# A helical minibinder on the surface of Rv1608c

The starting design was a 64-residue minibinder whose three helices lay against a loop-rich face of Rv1608c, a putative peroxiredoxin from Mycobacterium tuberculosis.

Target sequence: MKTGDTVADFELPDQTGTPRRLSVLLSDGPVVLFFYPAAMTPGCTKEACHFRDLAKEFAEVRASRVGISTDPVRKQAKFAEVRRFDYPLLSDAQGTVAAQFGVKRGLLGKLMPVKRTTFVIDTDRKVLDVISSEFSMDAHADKALATLRAIRSG

Starting binder: GLFERVFELLAEVVRRIKRGDRDPASIEAAARRAFYEGERLVRDPPEAAELERRMRRFFARALQ

Backbone model:
């Protein structure tokens, strides 16, 4: 999945078990969809907290923040409760959406942790930007916001 | 060097696969330990970029 690609619609439960459909989320504006390898780890916590702390900035560009991992609903629920996330954390337990986005990783035919990757998706389901960084935790939200600000200014 | 432990862990993952360890969950867990070590060690964006470049090279060589 790269800039300019069209994202096929999908539906996954959030941390409360509520189904969330991409097309419905996009009805409110662009979606920043950030894939993280595992809930409750320090890196994923730093990344998700940074998205949380930028709530006003993302609201100014009318974008939704949506986290996604292969963790089950109950683990996403605990993650959101402990860190007070004000946005959905989607459970992709089968890895189907991760495969659709091309963020699953293989080594000699074996599964590896998903790539830490963020997609900025416009309301027509077109990918505006792709941010890949395993270890620059703040870069995902910062670059997504910069992309959205640049589009609104232009 | 700073990331020596990360690559020791990744090399062990490759060795396990080559020895015929076919348990996907065990392999994923071992790989996760290596990524976690990288997360613990990286202090700033230049180090993050360096580790990512080295990991990309490691995975590219492992596919050959």
């Amino acid at each position: 999945m790269k800039t300019g690609d069209t994202v096929a619609d999908f539906e996954l439960p959030d941390q409360t078990g509520t189904p969330r459909r991409l097309s419905v989320l996009l009805s409110d504006g662009p979606v920043v969809l950030f894939f993280y390898p595992a809930a409750m780890t320090p890196g994923c916590t730093k990344e998700a907290c940074h998205f949380r702390d930028l709530a006003k900035e993302f609201a100014e560009v009318r974008a939704s923040r949506v986290g996604i991992s292969t963790d089950p609903v109950r683990k996403q629920a605990k993650f959101a409760e402990v860190r007070r996330f004000d946005y959905p954390l989607l459970s992709d337990a089968q890895g189907t959406v991760a495969a659709q986005f091309g963020v699953k990783r293989g080594l000699l035919g074996k599964l590896m942790p998903v790539k830490r990757t963020t997609f900025v998706i416009d309301t027509d389901r077109k990918v505006l930007d792709v941010i890949s960084s395993e270890f620059s935790m703040d870069a995902h939200a910062d670059k997504a916001l910069a992309t959205l600000r640049a589009i609104r200014s232009g | 060097g700073l990331f020596e432990r990360v690559f020791e862990l990744l090399a062990e993952v490759v060795r396990r696969i080559k020895r015929g360890d076919r348990d996907p969950a065990s392999i994923e867990a071992a790989a996760r330990r290596a990524f976690y070590e990288g997360e613990r060690l990286v202090r700033d964006p230049p180090e993050a970029a360096e580790l990512e470049r080295r990991m990309r090279r490691f995975f590219a060589r492992a596919l050959q």

Helix 1 of the binder rested on the target's Leu107, Leu108 and Lys110. Helix 2 crossed the middle of the site, from target Pro113 to Arg116 and Gly43. Target Phe135 was surrounded by the binder's Glu39, Val42, Ala48, Leu51, Glu52 and Met55.

All structures and effects on binding described here were computed by a prediction model, not measured in a laboratory. Each variant was made from, and compared with, the best design so far, called the reference.

## Helix 2 and the edge of the Phe135 loop

The first variant combined E28R and F35R and was a far poorer predicted binder. Binder Glu28 had only grazed the target, whereas Phe35 had lain against target Arg105, Pro113 and Glu134. The variant could not be placed reliably. Trading an aromatic ring for a positive charge beside Arg105 may have hurt, but this pair could not separate the two mutations.

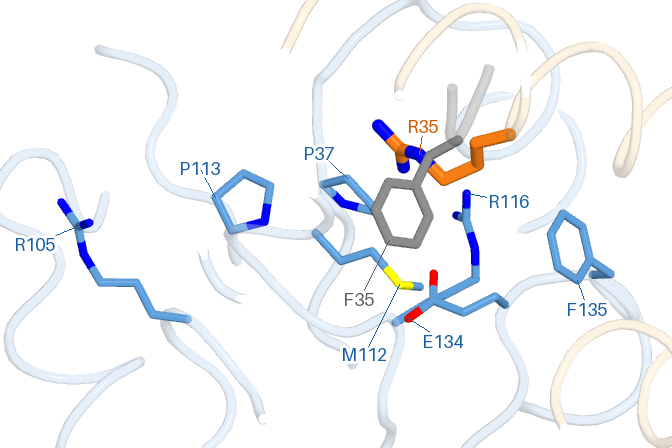
F35R near target Arg105, Pro113 and Glu134, with the old side chain in gray, the new one in orange and target residues in blue. In every panel, a dashed line is a polar contact in that particular model; the discussion ignores those that don't recur across predictions.

E28F alone left predicted binding about the same. The new ring packed against target Leu111, Met112 and Pro113, and binder Val13 and Arg32 picked up contacts too. The extra contact brought no clear benefit, so the starting design remained the reference.

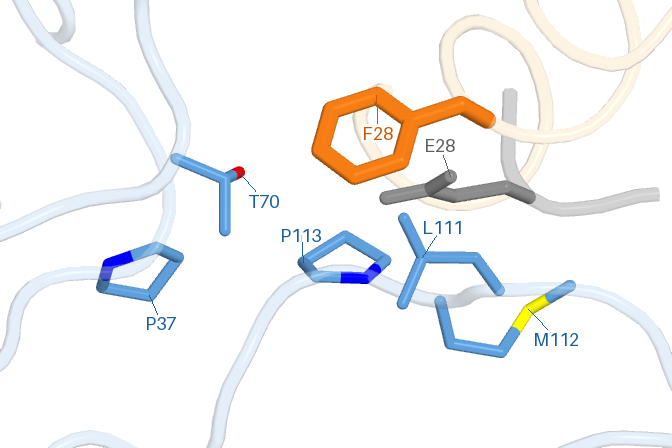
E28F beside target Leu111, Met112 and Pro113.

Pairing E28R with E52D gave a far better predicted binder, which became the reference. Arg28 rested on target Leu111. Asp52 kept the glutamate's hydrogen bonds to target Ser133 and the backbone of Glu134 and Phe135, with less packing. A shorter acid may hold that loop with less flexibility to give up, although neither mutation was tested alone on the starting design.

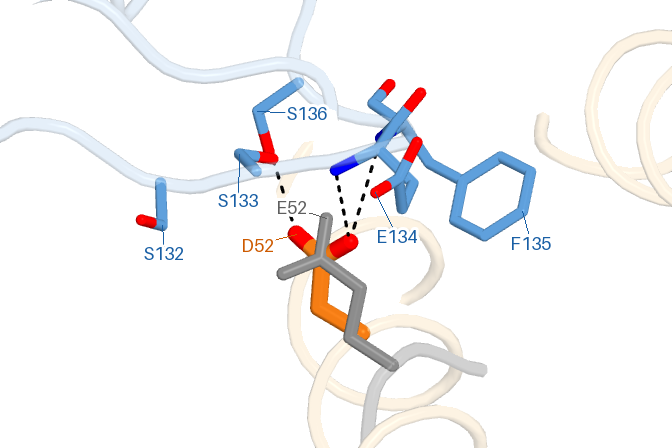
E52D with target Ser133, Glu134 and Phe135.

Next came R28M with E39L, a slightly better predicted binder, and both mutations were carried forward. Met28 reached target Leu111, Met112 and Pro113, a nonpolar patch suited to its flexible, greasy side chain. Leu39 still touched target Phe135 and Met137 but gave up a salt bridge to Arg116 and a hydrogen bond to the Gly43 backbone. The small net gain could have concealed opposing effects.

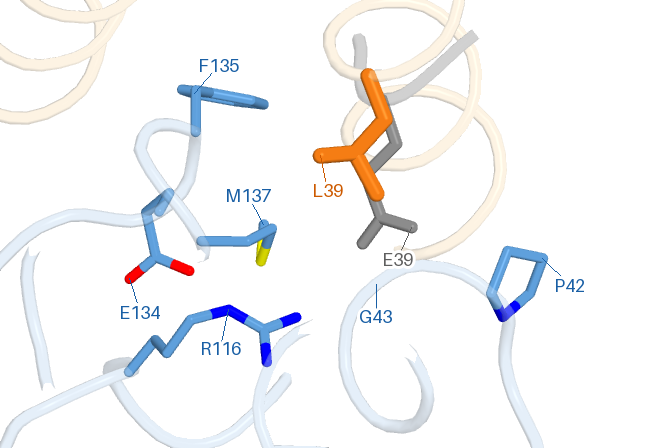
E39L among target Gly43, Arg116, Phe135 and Met137.

The charge reversal R32E made a much poorer predicted binder, with no trustworthy placement on the target. In the reference, binder Arg32 only brushed target Pro37, Ala38 and Pro113, so its contacts did not explain a loss this large. Longer-range electrostatics may have contributed.

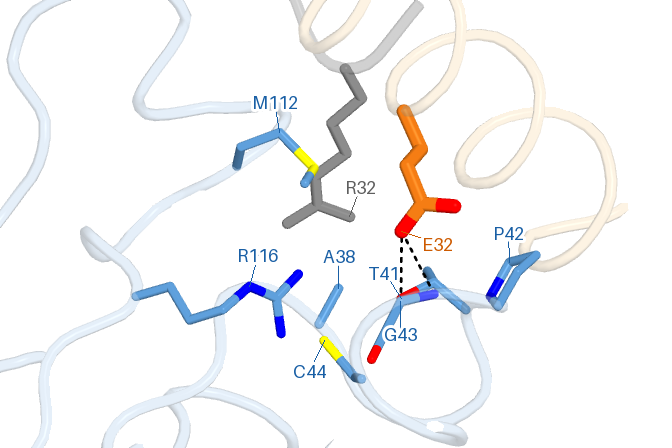
R32E with target Ala38, Thr41, Pro42 and Arg116.

L39E, which put the original glutamate back, produced a better predicted binder and a new reference carrying Met28, Glu39 and Asp52. The links to target Arg116 and the Gly43 backbone returned, consistent with a polar group suiting this spot better than leucine. It also implied that Met28 had supplied the gain when R28M and E39L came together.

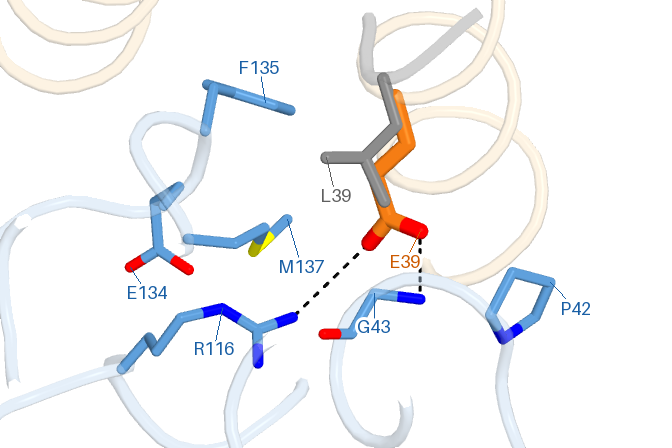
L39E facing target Gly43, Arg116, Phe135 and Met137.

With E39T, the design was neither a better nor a poorer predicted binder, and Glu39 stayed. Threonine lost the salt bridge and hydrogen bond and only skimmed target Gly43, Phe135 and Met137. Those bonds therefore seemed dispensable. Leucine's drawback may instead have been its nonpolar bulk next to a charged side chain and a polar backbone.

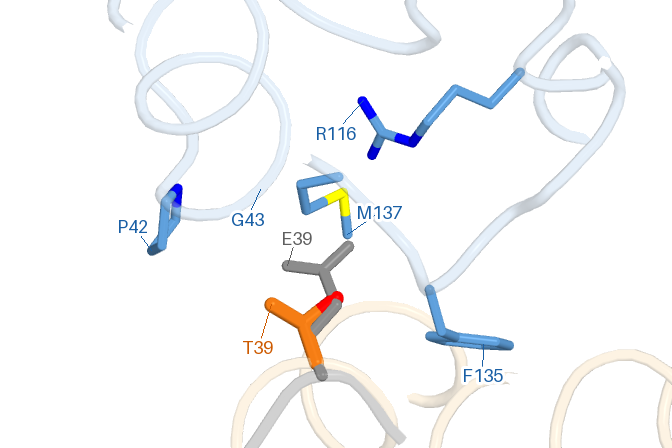
E39T near target Gly43, Arg116 and Phe135.

## Around target Glu134 and Phe135

F35D together with A48V yielded a far poorer predicted binder whose position on the target was uncertain. Aspartate replaced a ring that had sat beside the target's acidic Glu134, while valine added bulk where binder Ala48 had met target Phe135 and Ser136. Either mutation, or both, could have been responsible.

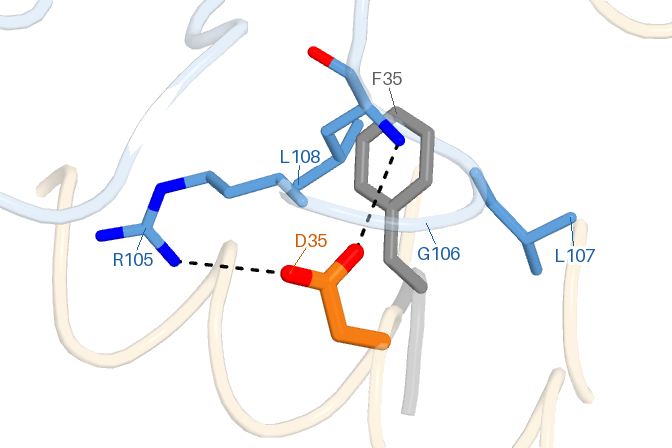
F35D, with the old binder laid onto the new pose, near target Arg105, Gly106, Leu107 and Leu108.

The L51W variant was a much poorer predicted binder. Binder Leu51 had formed part of the nonpolar cradle for target Phe135, and with tryptophan there no dependable complex emerged. The larger ring system probably did not fit, either against the target or within the binder's own helices.

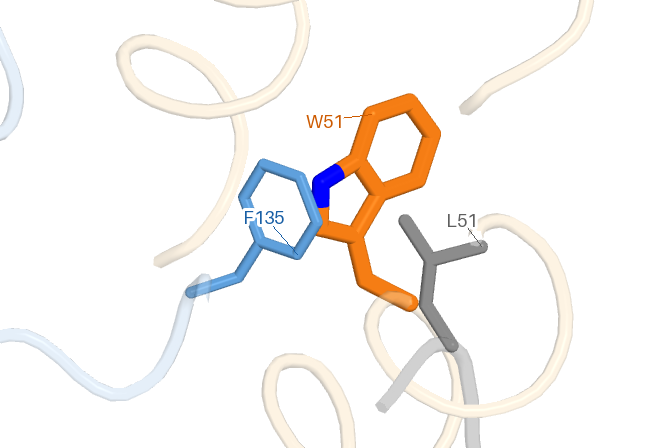
L51W and target Phe135.

A48T resulted in a poorer predicted binder. Threonine touched target Phe135 and Ser136 just as alanine had, but its surroundings shifted: binder Val42 lost Phe135, Phe35 gained it, and Phe59 lost target Leu107. Even a modest branched side chain seemed enough to disturb the seating.

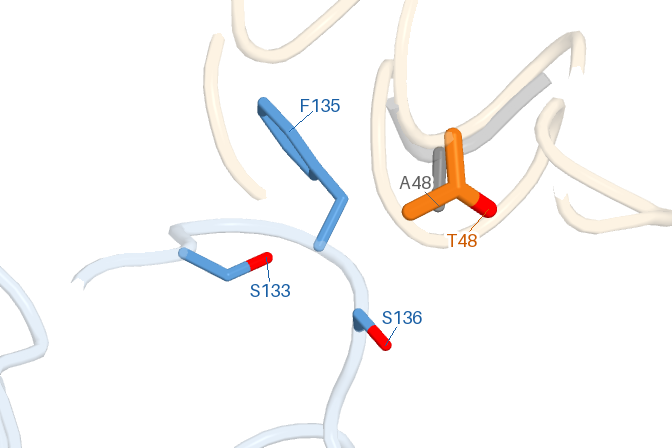
A48T next to target Ser133, Phe135 and Ser136.

## The Leu107 loop and the centre of the site

Trimming helix 1 with I17V gave a comparable predicted binder, and the reference kept its isoleucine. Valine held on to target Leu108 and Lys110 but no longer reached Leu107, which binder Ala62 now touched. That new contact may have offset the missing carbon.

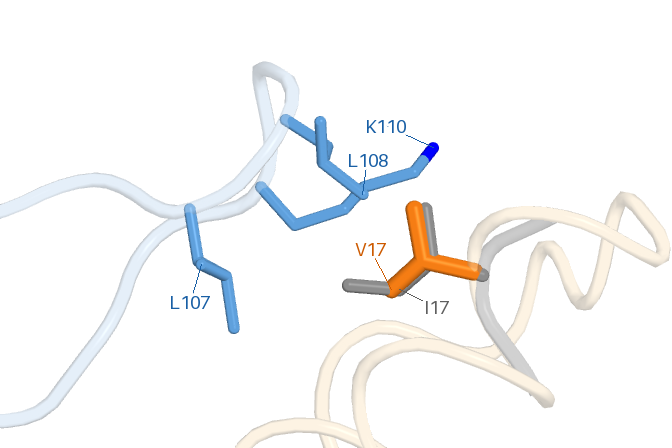
I17V against target Leu107, Leu108 and Lys110.

A variant carrying R32M and Y36F was a slightly poorer predicted binder. Met32 settled against target Pro113, Phe36 kept the tyrosine's contact with Thr41, and binder Phe59 lost target Leu107. The small cost could not be assigned to either mutation. Still, removing the positive charge at position 32 appeared much less damaging than reversing it.

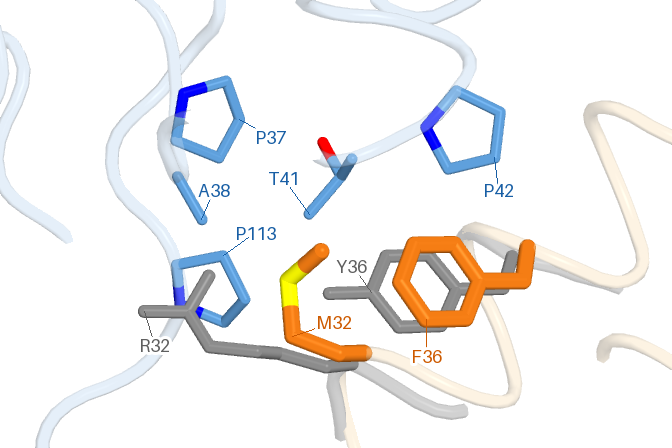
R32M and Y36F with target Pro37, Thr41 and Pro113.

On its own, F35R made a far poorer predicted binder. The arginine formed a salt bridge with target Glu134 and touched Pro37, but it lost the ring's packing and sat close to the positive Arg105 and Arg116. Helix 1 also slipped off target Leu107. With both charges present, this patch seems to suit a neutral ring, which would fit the loss seen in the F35D pair as well.

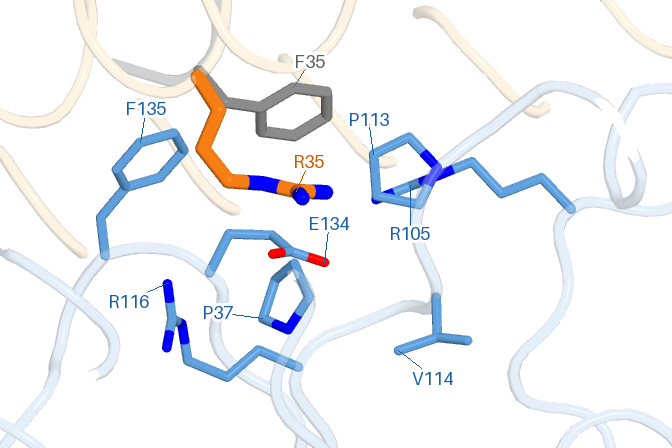
F35R amid target Pro37, Arg105, Arg116 and Glu134.

## Helix 3 and its neighbours

Combining A48S and A62M led to a poorer predicted binder. Both residues gained contacts: Ser48 hydrogen-bonded to the backbone of target Phe135, and Met62 leaned on Leu107. Meanwhile binder Val14 moved from target Leu107 to Leu108, and Tyr36 from Thr41 to Pro42. These contacts offered no clear cause, though serine, like threonine, put a hydroxyl beside the nonpolar Phe135.

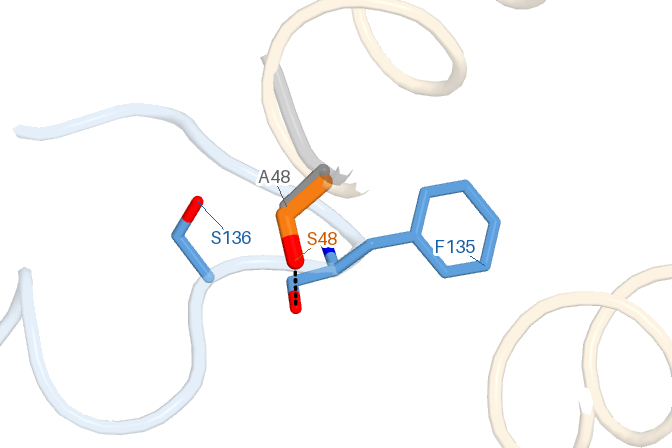
A48S beside target Phe135 and Ser136.

I17Y plus D52L was a much poorer predicted binder and could not be positioned with confidence. Leucine has no side-chain group to replace Asp52's hydrogen bonds to the target's Ser133 to Phe135 stretch. Tyrosine also added bulk where Ile17 had met the target's Leu107 loop, so the blame could not be divided.

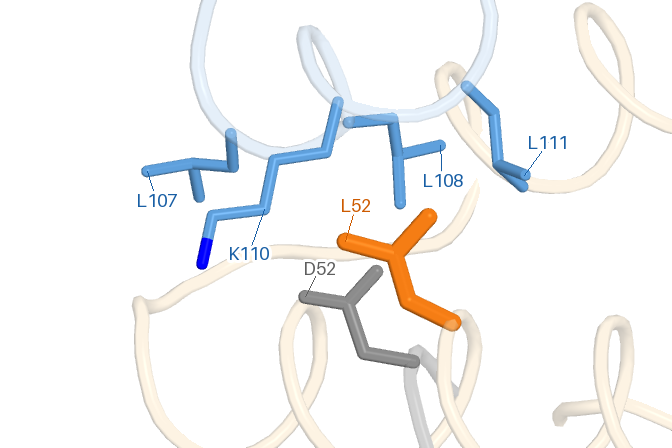
D52L, with the old binder laid onto the new pose, near target Leu107, Leu108, Lys110 and Leu111.

When G38I accompanied D52V, the result was a far poorer predicted binder with no reliable binding geometry. Valine likewise removed the hydrogen-bonding acid. Binder Gly38 had lain just within reach of target Phe135, where an isoleucine might crowd the ring. Both explanations remained possible.

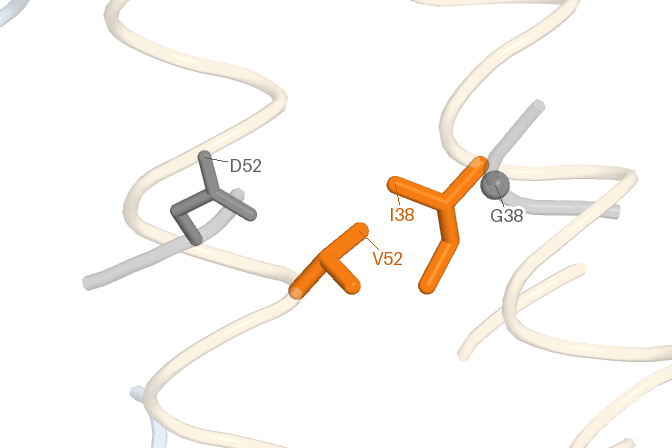
D52V and G38I, with the old binder laid onto the new pose and no target residue close enough to be drawn.

## Along helices 1 and 2

R33Q made no appreciable difference to predicted binding and was not kept. Neither arginine nor glutamine at this binder position made a lasting contact with the target, which probably explains the tolerance.

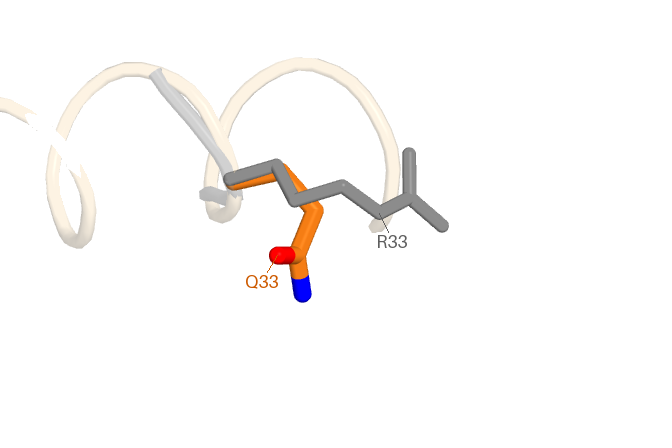
R33Q, with no target residue near enough to be drawn.

I17V combined with M28R gave a far poorer predicted binder. Arg28 touched only target Leu111, giving up methionine's contacts with Met112 and Pro113. Val17 now lay on target Leu108 and Leu111, while binder Val14 and Lys18 lost their hold on that loop. Because I17V alone had been neutral, the loss pointed to M28R, possibly made worse by the shorter residue at position 17.

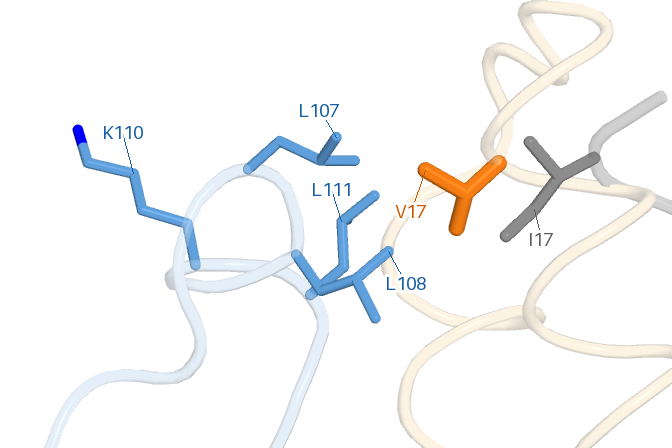
I17V with target Leu107, Leu108, Lys110 and Leu111.

## The interface as a whole

The best design overall was the reference established by L39E. It differed from the start only by E28M and E52D, yet was a far better predicted binder, with a confidently modelled interface.

Final binder: GLFERVFELLAEVVRRIKRGDRDPASIMAAARRAFYEGERLVRDPPEAAELDRRMRRFFARALQ

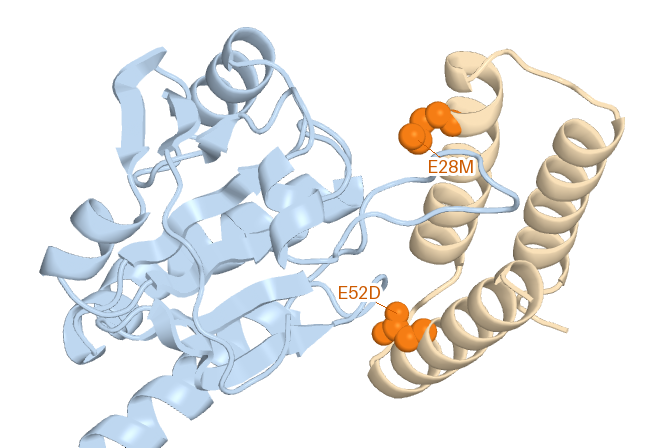
The whole final complex, with the target in pale blue, the binder in pale orange and the side chains changed by E28M and E52D as orange spheres.

The predictions favored a binder that held two target loops at once. On one side, binder Val42, Ala48, Leu51 and Met55 made a snug nonpolar cradle for target Phe135, while an acid at position 52, aspartate in the best design, hydrogen-bonded to Ser133 and the adjoining backbone. On the other, binder Val14, Ile17, Phe58 and Phe59 covered target Leu107, and methionine served better than arginine at position 28, over target Leu111 to Pro113. Between the loops, the preference was for a neutral ring at binder position 35 and a polar residue at 39, where glutamate and threonine did about equally well.

The single mutations argued against a positive charge at binder position 35, a negative one at 32, leucine at 39, and larger side chains at 48 or 51. Paired mutations also cautioned, less directly, against an acid at 35 and a nonpolar residue at 52. Added contacts, even a new salt bridge, did not guarantee better predicted binding, so the safer course on this target appeared to be preserving the fit against both loops.